# A nanobody against an excisionase family protein

Let's begin with a tryptophan. It is the only one in our target, an excisionase family DNA binding protein from Neorhizobium alkalisoli, and it sits on a helix, in a nonpolar patch bordered by charged side chains. We will follow a nanobody as it is mutated against this surface. Every structure here is a computer model, and every effect on binding is predicted from such models rather than measured.

Here is the target: MTLLSDEIIDGDLLMGAPAIAKFLGVTQRQVYRLTYEKIVPHFKLGGTVAARRSSLSAWMKQAEARAAA

And here is the starting nanobody: QVQLQESGGGLVQAGGSLTLSCAVSGLAEDLFQYGWFRQAPGKEREFVAAIVMVRSSTYYTDSVKGRFTISRDNAKNTVFLQMNSLKPEDTAVYYCAASDRLDFDKLRSASGYNYWGQGTQVTVSS

In silico complex, binder last:
């Protein structure tokens, strides 16, 4: 069993497109496109789209490294 | 239908500044990345700068780093290129570009963009 800090779990979860949109700086409609096309890491909680801040941040770092010359 | 219209080009002396604007109309909320490209006479169109909607990350070709700044006004669907310390070699037609796909591998390539403006001439005299 892996013990996780309550702060990491509470602060790391983005529930729903509005929260994800605010974190990424895009619109909710863009969140649905990004998740439907499987561009960004995400999952579902009870039918609601969700993502971890840490996963999105890691994805962004990798994407930015690929974009740099 | 997304349409892009550049403005702000013109004649300027070396060392001067210009601000280019790109007005975005249509379904701008579907766009994930914007770029500025330029084409000097007899040369291939080359990458200048890009801004990605996700966290507004910016990227520049080496020859313009520190002199040019790409930015976006979300409320007005307008992309800007602030050009400072202009040199004669910056003389070109500047094109605004956008994509409805987020493709970091093609961010610096014209093939990464599927909407283009008509271009605005920037001429830098020595």
């Amino acid at each position: 069993m892996t013990l996780l800090s309550d702060e990491i779990i509470d602060g790391d979860l983005l529930m729903g497109a509005p929260a994800i949109a605010k974190f990424l700086g895009v619109t909710q409609r863009q969140v649905y496109r990004l998740t439907y096309e499987k561009i960004v890491p995400h999952f579902k909680l009870g039918g609601t789209v969700a993502a971890r801040r840490s996963s999105l941040s890691a994805w962004m770092k990798q994407a930015e490294a690929r974009a740099a010359a | 239908q997304v349409q892009l219209q550049e403005s702000g080009g013109g004649l300027v002396q070396a060392g001067g500044s210009l601000t280019l604007s790109c007005a975005v109309s249509g379904l701008a909320e579907d766009l994930f990345q914007y770029g500025w490209f330029r084409q000097a006479p007899g040369k291939e169109r080359e990458f200048v700068a890009a801004i990605v909607m996700v966290r507004s990350s910016t990227y520049y070709t080496d020859s313009v780093k520190g002199r040019f700044t790409i930015s976006r006004d979300n409320a007005k669907n307008t992309v800007f290129l602030q050009m400072n310390s202009l040199k004669p070699e910056d003389t070109a037609v500047y094109y605004c570009a956008a994509s409805d796909r987020l493709d970091f591998d093609k961010l610096r390539s014209a093939s990464g963009y599927n909407y283009w403006g008509q271009g605005t001439q920037v001429t830098v005299s020595s």

The tryptophan is target W59, and binder residues V54, L102 and F104 gather around it. The binder's CDR2 and CDR3 loops cover this helix, while CDR1 meets the one carrying target R29, Q30, R33 and L34. Each mutant is made from the best design so far and compared with it. I'll call that design the reference.

## CDR3 and the tryptophan's helix

We start with R108E in CDR3, where the arginine donates a hydrogen bond to the backbone of target A67. The mutant is a poorer predicted binder. Its position on the target is uncertain, so we have no new contacts to read. Glutamate cannot donate that hydrogen bond, and its negative charge may be unwelcome near the carbonyls at the end of a helix.

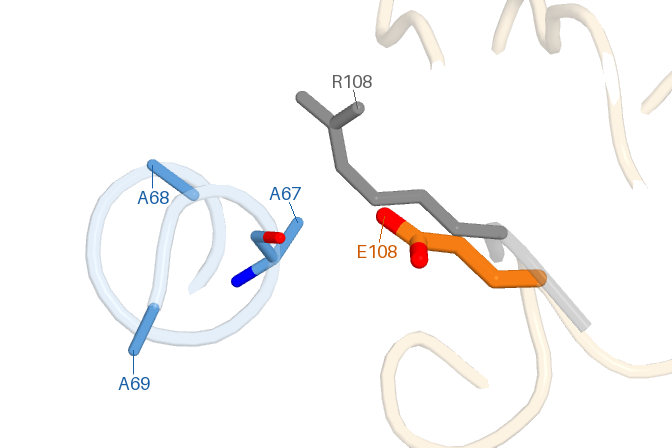
R108E beside target A67, A68 and A69, with the old side chain in gray, the new one in orange and target residues in blue. In every panel, a dashed line is a polar contact in that particular model; the description keeps to bonds found in a majority of the models.

Now take S57E/L102W. Binder S57, in CDR2, hydrogen bonds to target E64, and L102, in CDR3, rests against target W59. This pair also gives a poorer predicted binder, with no dependable model of the complex. The glutamate could repel E64, or the tryptophan could crowd W59, but we can't separate the two effects.

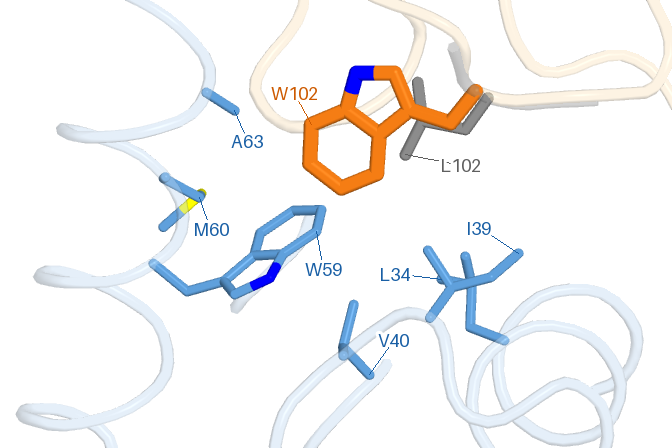
L102W among target L34, I39, V40, W59, M60 and A63.

F104D changes the CDR3 ring that lies across target W59, A63 and A67. We get a poorer predicted binder, and its placement is unresolved. The likely trouble is that aspartate gives up a broad nonpolar surface and puts a charge against residues that cannot compensate for it.

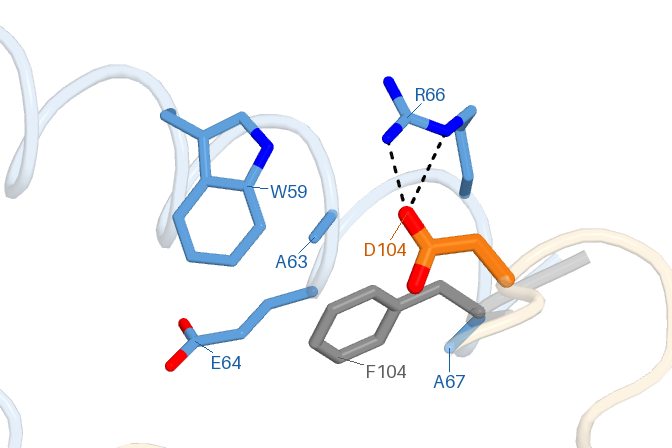
F104D facing target W59, A63, E64, R66 and A67.

In L31V/D105E, we change a CDR1 residue whose backbone hydrogen bonds to target Q30, along with a CDR3 aspartate that forms a salt bridge with target R66. Predicted binding is about the same, so the reference stays. V31 keeps the backbone bond, E105 only grazes R66, and binder Y59 gains contact with target E64. Perhaps the salt bridge contributes little, or perhaps the other changes offset its loss.

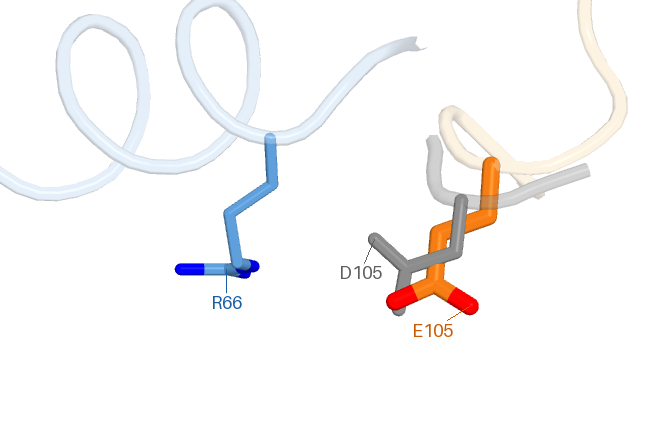
D105E next to target R66.

## CDR1 and the helix around Q30

Consider F32D. This CDR1 phenylalanine nestles against target Q30, R33 and L34. The mutant comes out as a poorer predicted binder, without a trustworthy pose. You might expect an aspartate to pair with R33, but the ring's contact with the leucine and the nonpolar stems of the other side chains seems to be worth more.

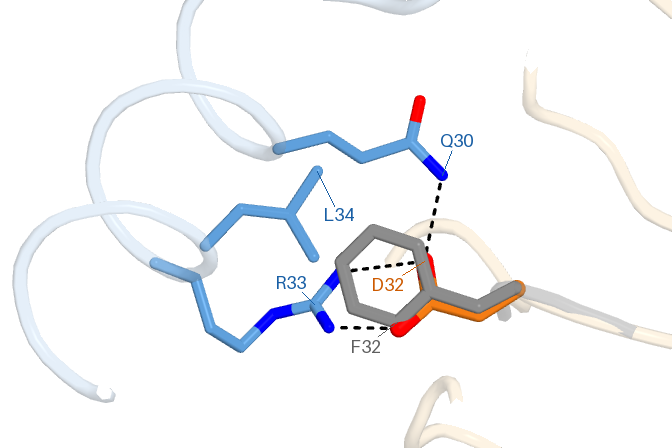
F32D against target Q30, R33 and L34.

Nearby we have E29S, at a binder position that hydrogen bonds to target Q30 through its backbone. The result is a comparable predicted binder, and the mutation is not kept. Serine makes the same bond, which suggests that the glutamate side chain adds little.

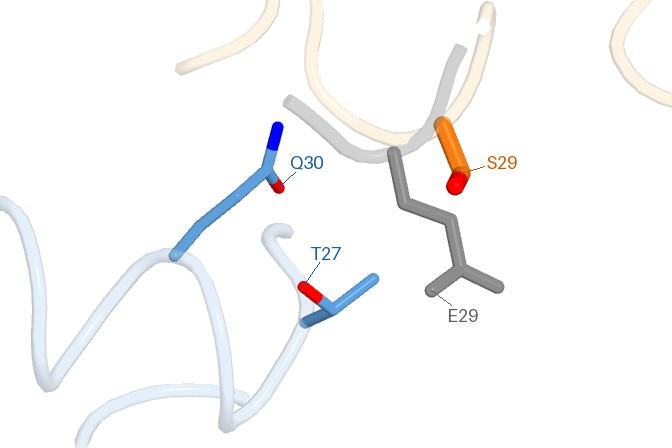
E29S near target T27 and Q30.

L31W returns to the binder leucine whose backbone also bonds to target Q30. Again the prediction hardly moves, and the reference is unchanged. W31 preserves the bond, while binder L102 picks up contact with target L34. With leucine, valine and tryptophan all accommodated, side-chain size appears to matter little here.

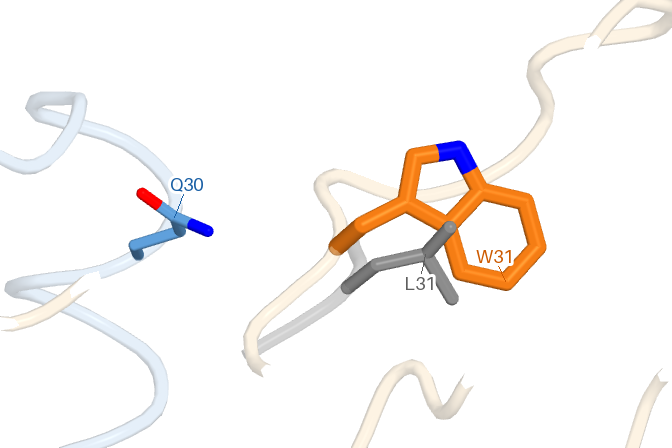
L31W beside target Q30.

## The W59 patch and its polar borders

F104Y adds a hydroxyl to the binder ring that covers target W59, A63 and A67. This mutant is a better predicted binder, and it becomes the reference. The tyrosine covers the same residues, and binder L102 now reaches target L34.

Those contacts don't really explain the gain: no new hydrogen bond appears, and L31W produces the same L34 contact without benefit. One possibility is that tyrosine preserves the aromatic packing while presenting a more polar tip to water.

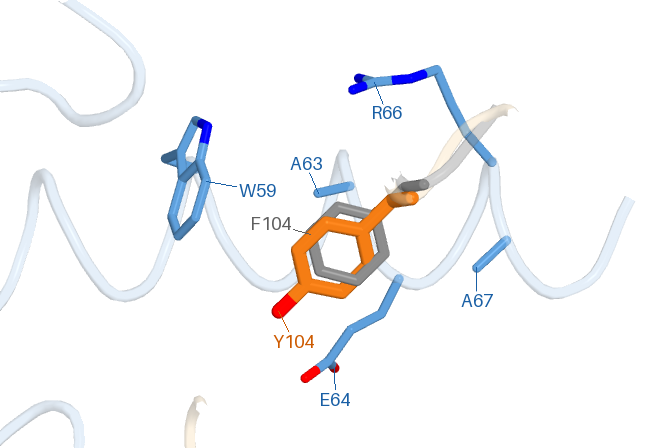
F104Y over target W59, A63, E64, R66 and A67.

With Y104 in place, we try L31S/S57Y. Binder L31 has its backbone bond to target Q30, and S57 has its hydrogen bond to target E64. Together the mutations make a poorer predicted binder, whose contacts cannot be assigned reliably. A rigid ring may fit badly beside E64, or serine at 31 may leave CDR1 less well supported.

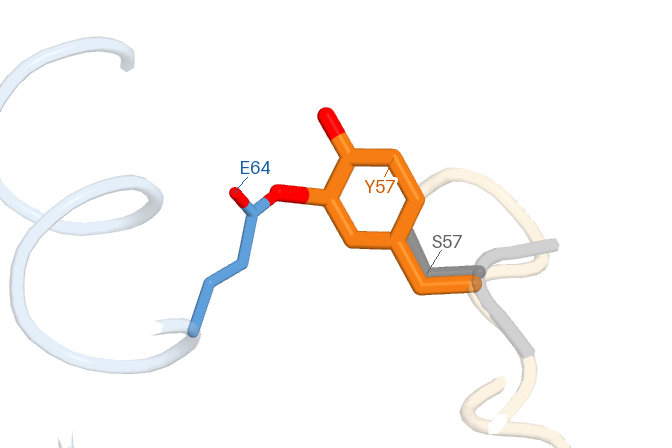
S57Y next to target E64.

What about D100Y? The backbone of this CDR3 aspartate hydrogen bonds to target R33. As a predicted binder, the mutant is level with the reference, so we keep the aspartate. Tyrosine retains the bond, and I would infer that the main chain does the work, with little need for a negative charge.

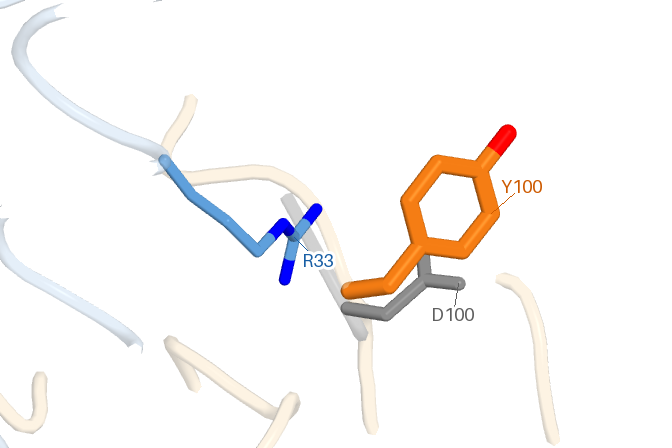
D100Y beside target R33.

Y104L puts a branched aliphatic side chain where the binder's tyrosine meets target W59, A63 and A67. It is a poorer predicted binder, and no convincing arrangement emerges. Being hydrophobic is apparently not enough at this position. A flat ring probably spans the tryptophan and the small alanines in a way that leucine cannot.

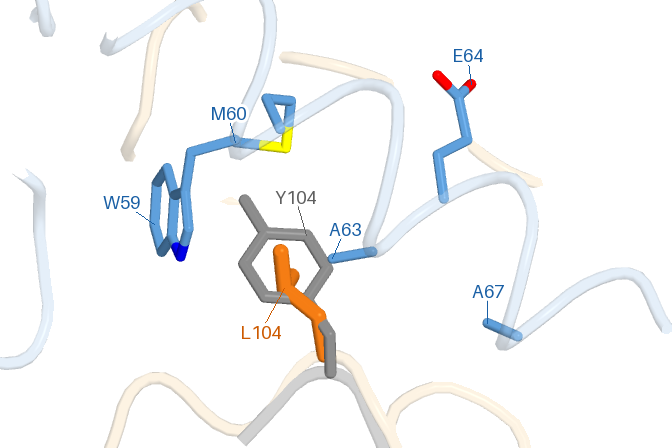
Y104L facing target W59, M60, A63, E64 and A67.

L102V/Y104R alters both CDR3 residues on this patch. Binder L102 touches target L34 and W59, and Y104 lies on W59, A63 and A67. Here we have a far poorer predicted binder, with no settled pose. Valine shortens one nonpolar side chain, while arginine replaces the ring with a charge near target R66. Either could hurt, and neither is tested alone.

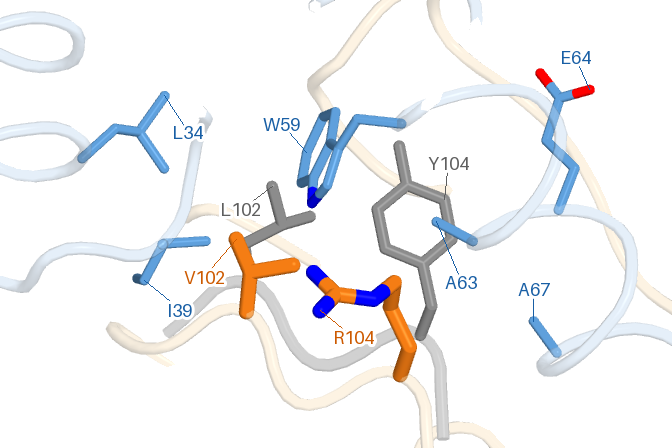
L102V/Y104R among target L34, I39, W59, A63, E64 and A67.

## CDR2 and the charged rim

Let's turn to M53H in CDR2. The methionine only brushes target L24, G25, V26 and Q30. The mutant is a poorer predicted binder and cannot be placed with any certainty. Such light contacts don't account for that. Methionine may help shape the loop, or the stiffer, more polar histidine may not suit the space.

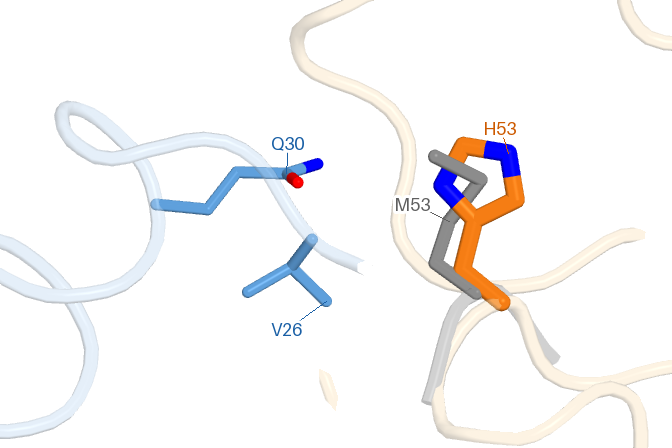
M53H near target V26 and Q30.

One residue along is V54W. In the current reference, this binder valine sits against target M60. The mutation yields a far poorer predicted binder, and the geometry of the complex is left in doubt. Since both side chains are largely nonpolar, size is the natural suspect: an indole is probably too large for the hollow that valine occupies.

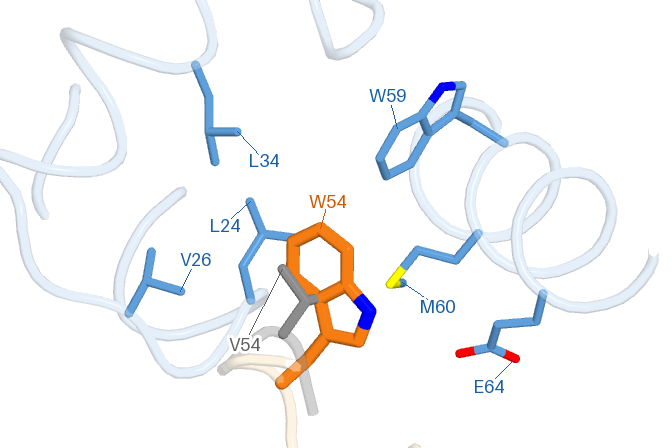
V54W among target L24, V26, L34, W59, M60 and E64.

D30T/R101W takes us to the rim. Binder D30, in CDR1, has a salt bridge to target R29 and a backbone hydrogen bond to R33, while R101, in CDR3, makes only glancing contact with target E37. This too is a far poorer predicted binder, with no reliable structure to inspect. Threonine cannot form the salt bridge, and tryptophan might disturb CDR3, but we can't say how the cost is divided.

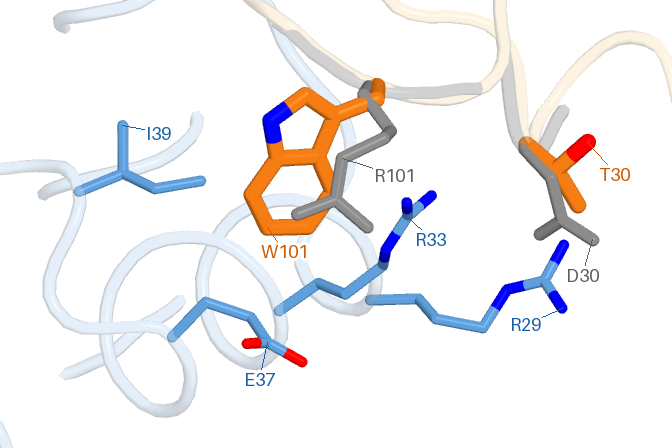
D30T/R101W with target R29, R33, E37 and I39.

Back in CDR2, V54I/S57R changes the valine on target M60 and the serine bonded to target E64. The mutant is a far better predicted binder, and both mutations enter the reference. I54 contacts target W59 as well as M60, and R57 lies along E64 and forms a salt bridge with it. Meanwhile, binder L102 loses its contact with target L34, and binder R108 loses one with target A68.

Isoleucine plausibly fills a little spare room where tryptophan would overfill it. Arginine offers E64 an opposite charge, which neither glutamate nor tyrosine can do. Both explanations are reasonable, but the gain belongs to the pair.

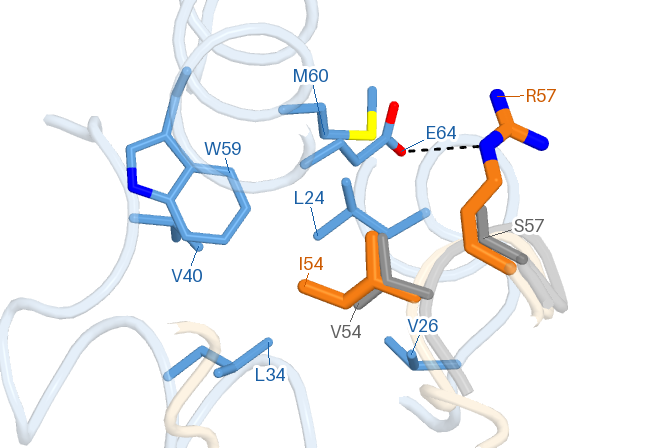
V54I/S57R with target L24, V26, L34, V40, W59, M60 and E64.

Now Y59F removes the hydroxyl from the binder's CDR2 tyrosine, which leans on target A67. We obtain a better predicted binder and adopt it as the reference. F59 contacts both E64 and A67 of the target, and binder L107 also comes to rest on A67. Without a hydroxyl to keep solvated, the ring may settle more closely against the helix.

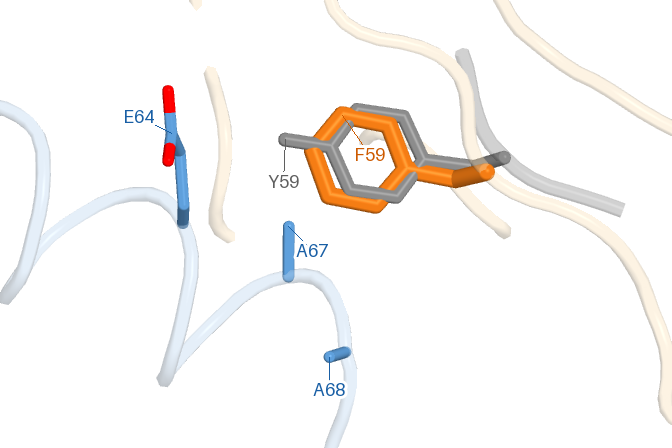
Y59F beside target E64, A67 and A68.

## The interface as a whole

The best design overall carries V54I/S57R/Y59F/F104Y. It is a far better predicted binder than the starting nanobody, and its interface is modelled with confidence.

Here is its sequence: QVQLQESGGGLVQAGGSLTLSCAVSGLAEDLFQYGWFRQAPGKEREFVAAIVMIRSRTFYTDSVKGRFTISRDNAKNTVFLQMNSLKPEDTAVYYCAASDRLDYDKLRSASGYNYWGQGTQVTVSS

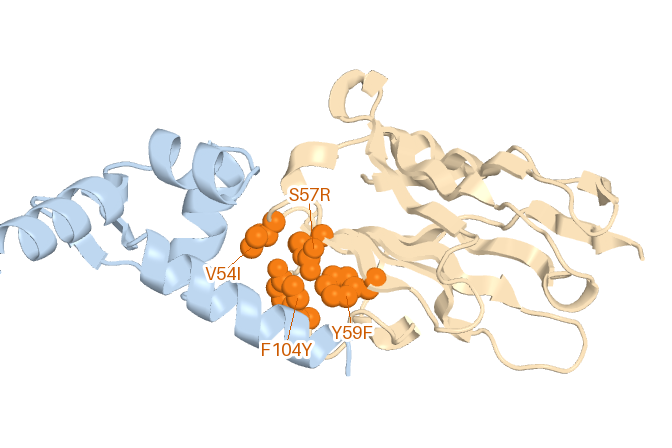
The whole final complex, with the target in pale blue, the binder in pale orange and the side chains that differ from the start as orange spheres.

So what does this target want? Around its W59, the predictions favor nonpolar side chains of the right shape. That means an aromatic ring at binder position 104, preferably tyrosine, and phenylalanine at 59 against target E64 and A67. They also favor a modest branched side chain at 54 together with a positive charge at 57, as in the isoleucine and arginine pair.

Around that core, the favored design keeps binder F32 on target Q30, R33 and L34, binder R55 against target F23, L24 and M60, and binder R108 bonded to the backbone of target A67. It also retains M53, L102 and the salt bridge from binder D30 to target R29, although the evidence for the last two comes from paired mutations. Binder positions 29, 31 and 100 make their hydrogen bonds through the backbone and tolerate the single mutations tried.

The predictions argue against acids at binder positions 32, 104 and 108, against histidine at 53, against a bulky ring at 54, and against giving up the aromatic ring at 104.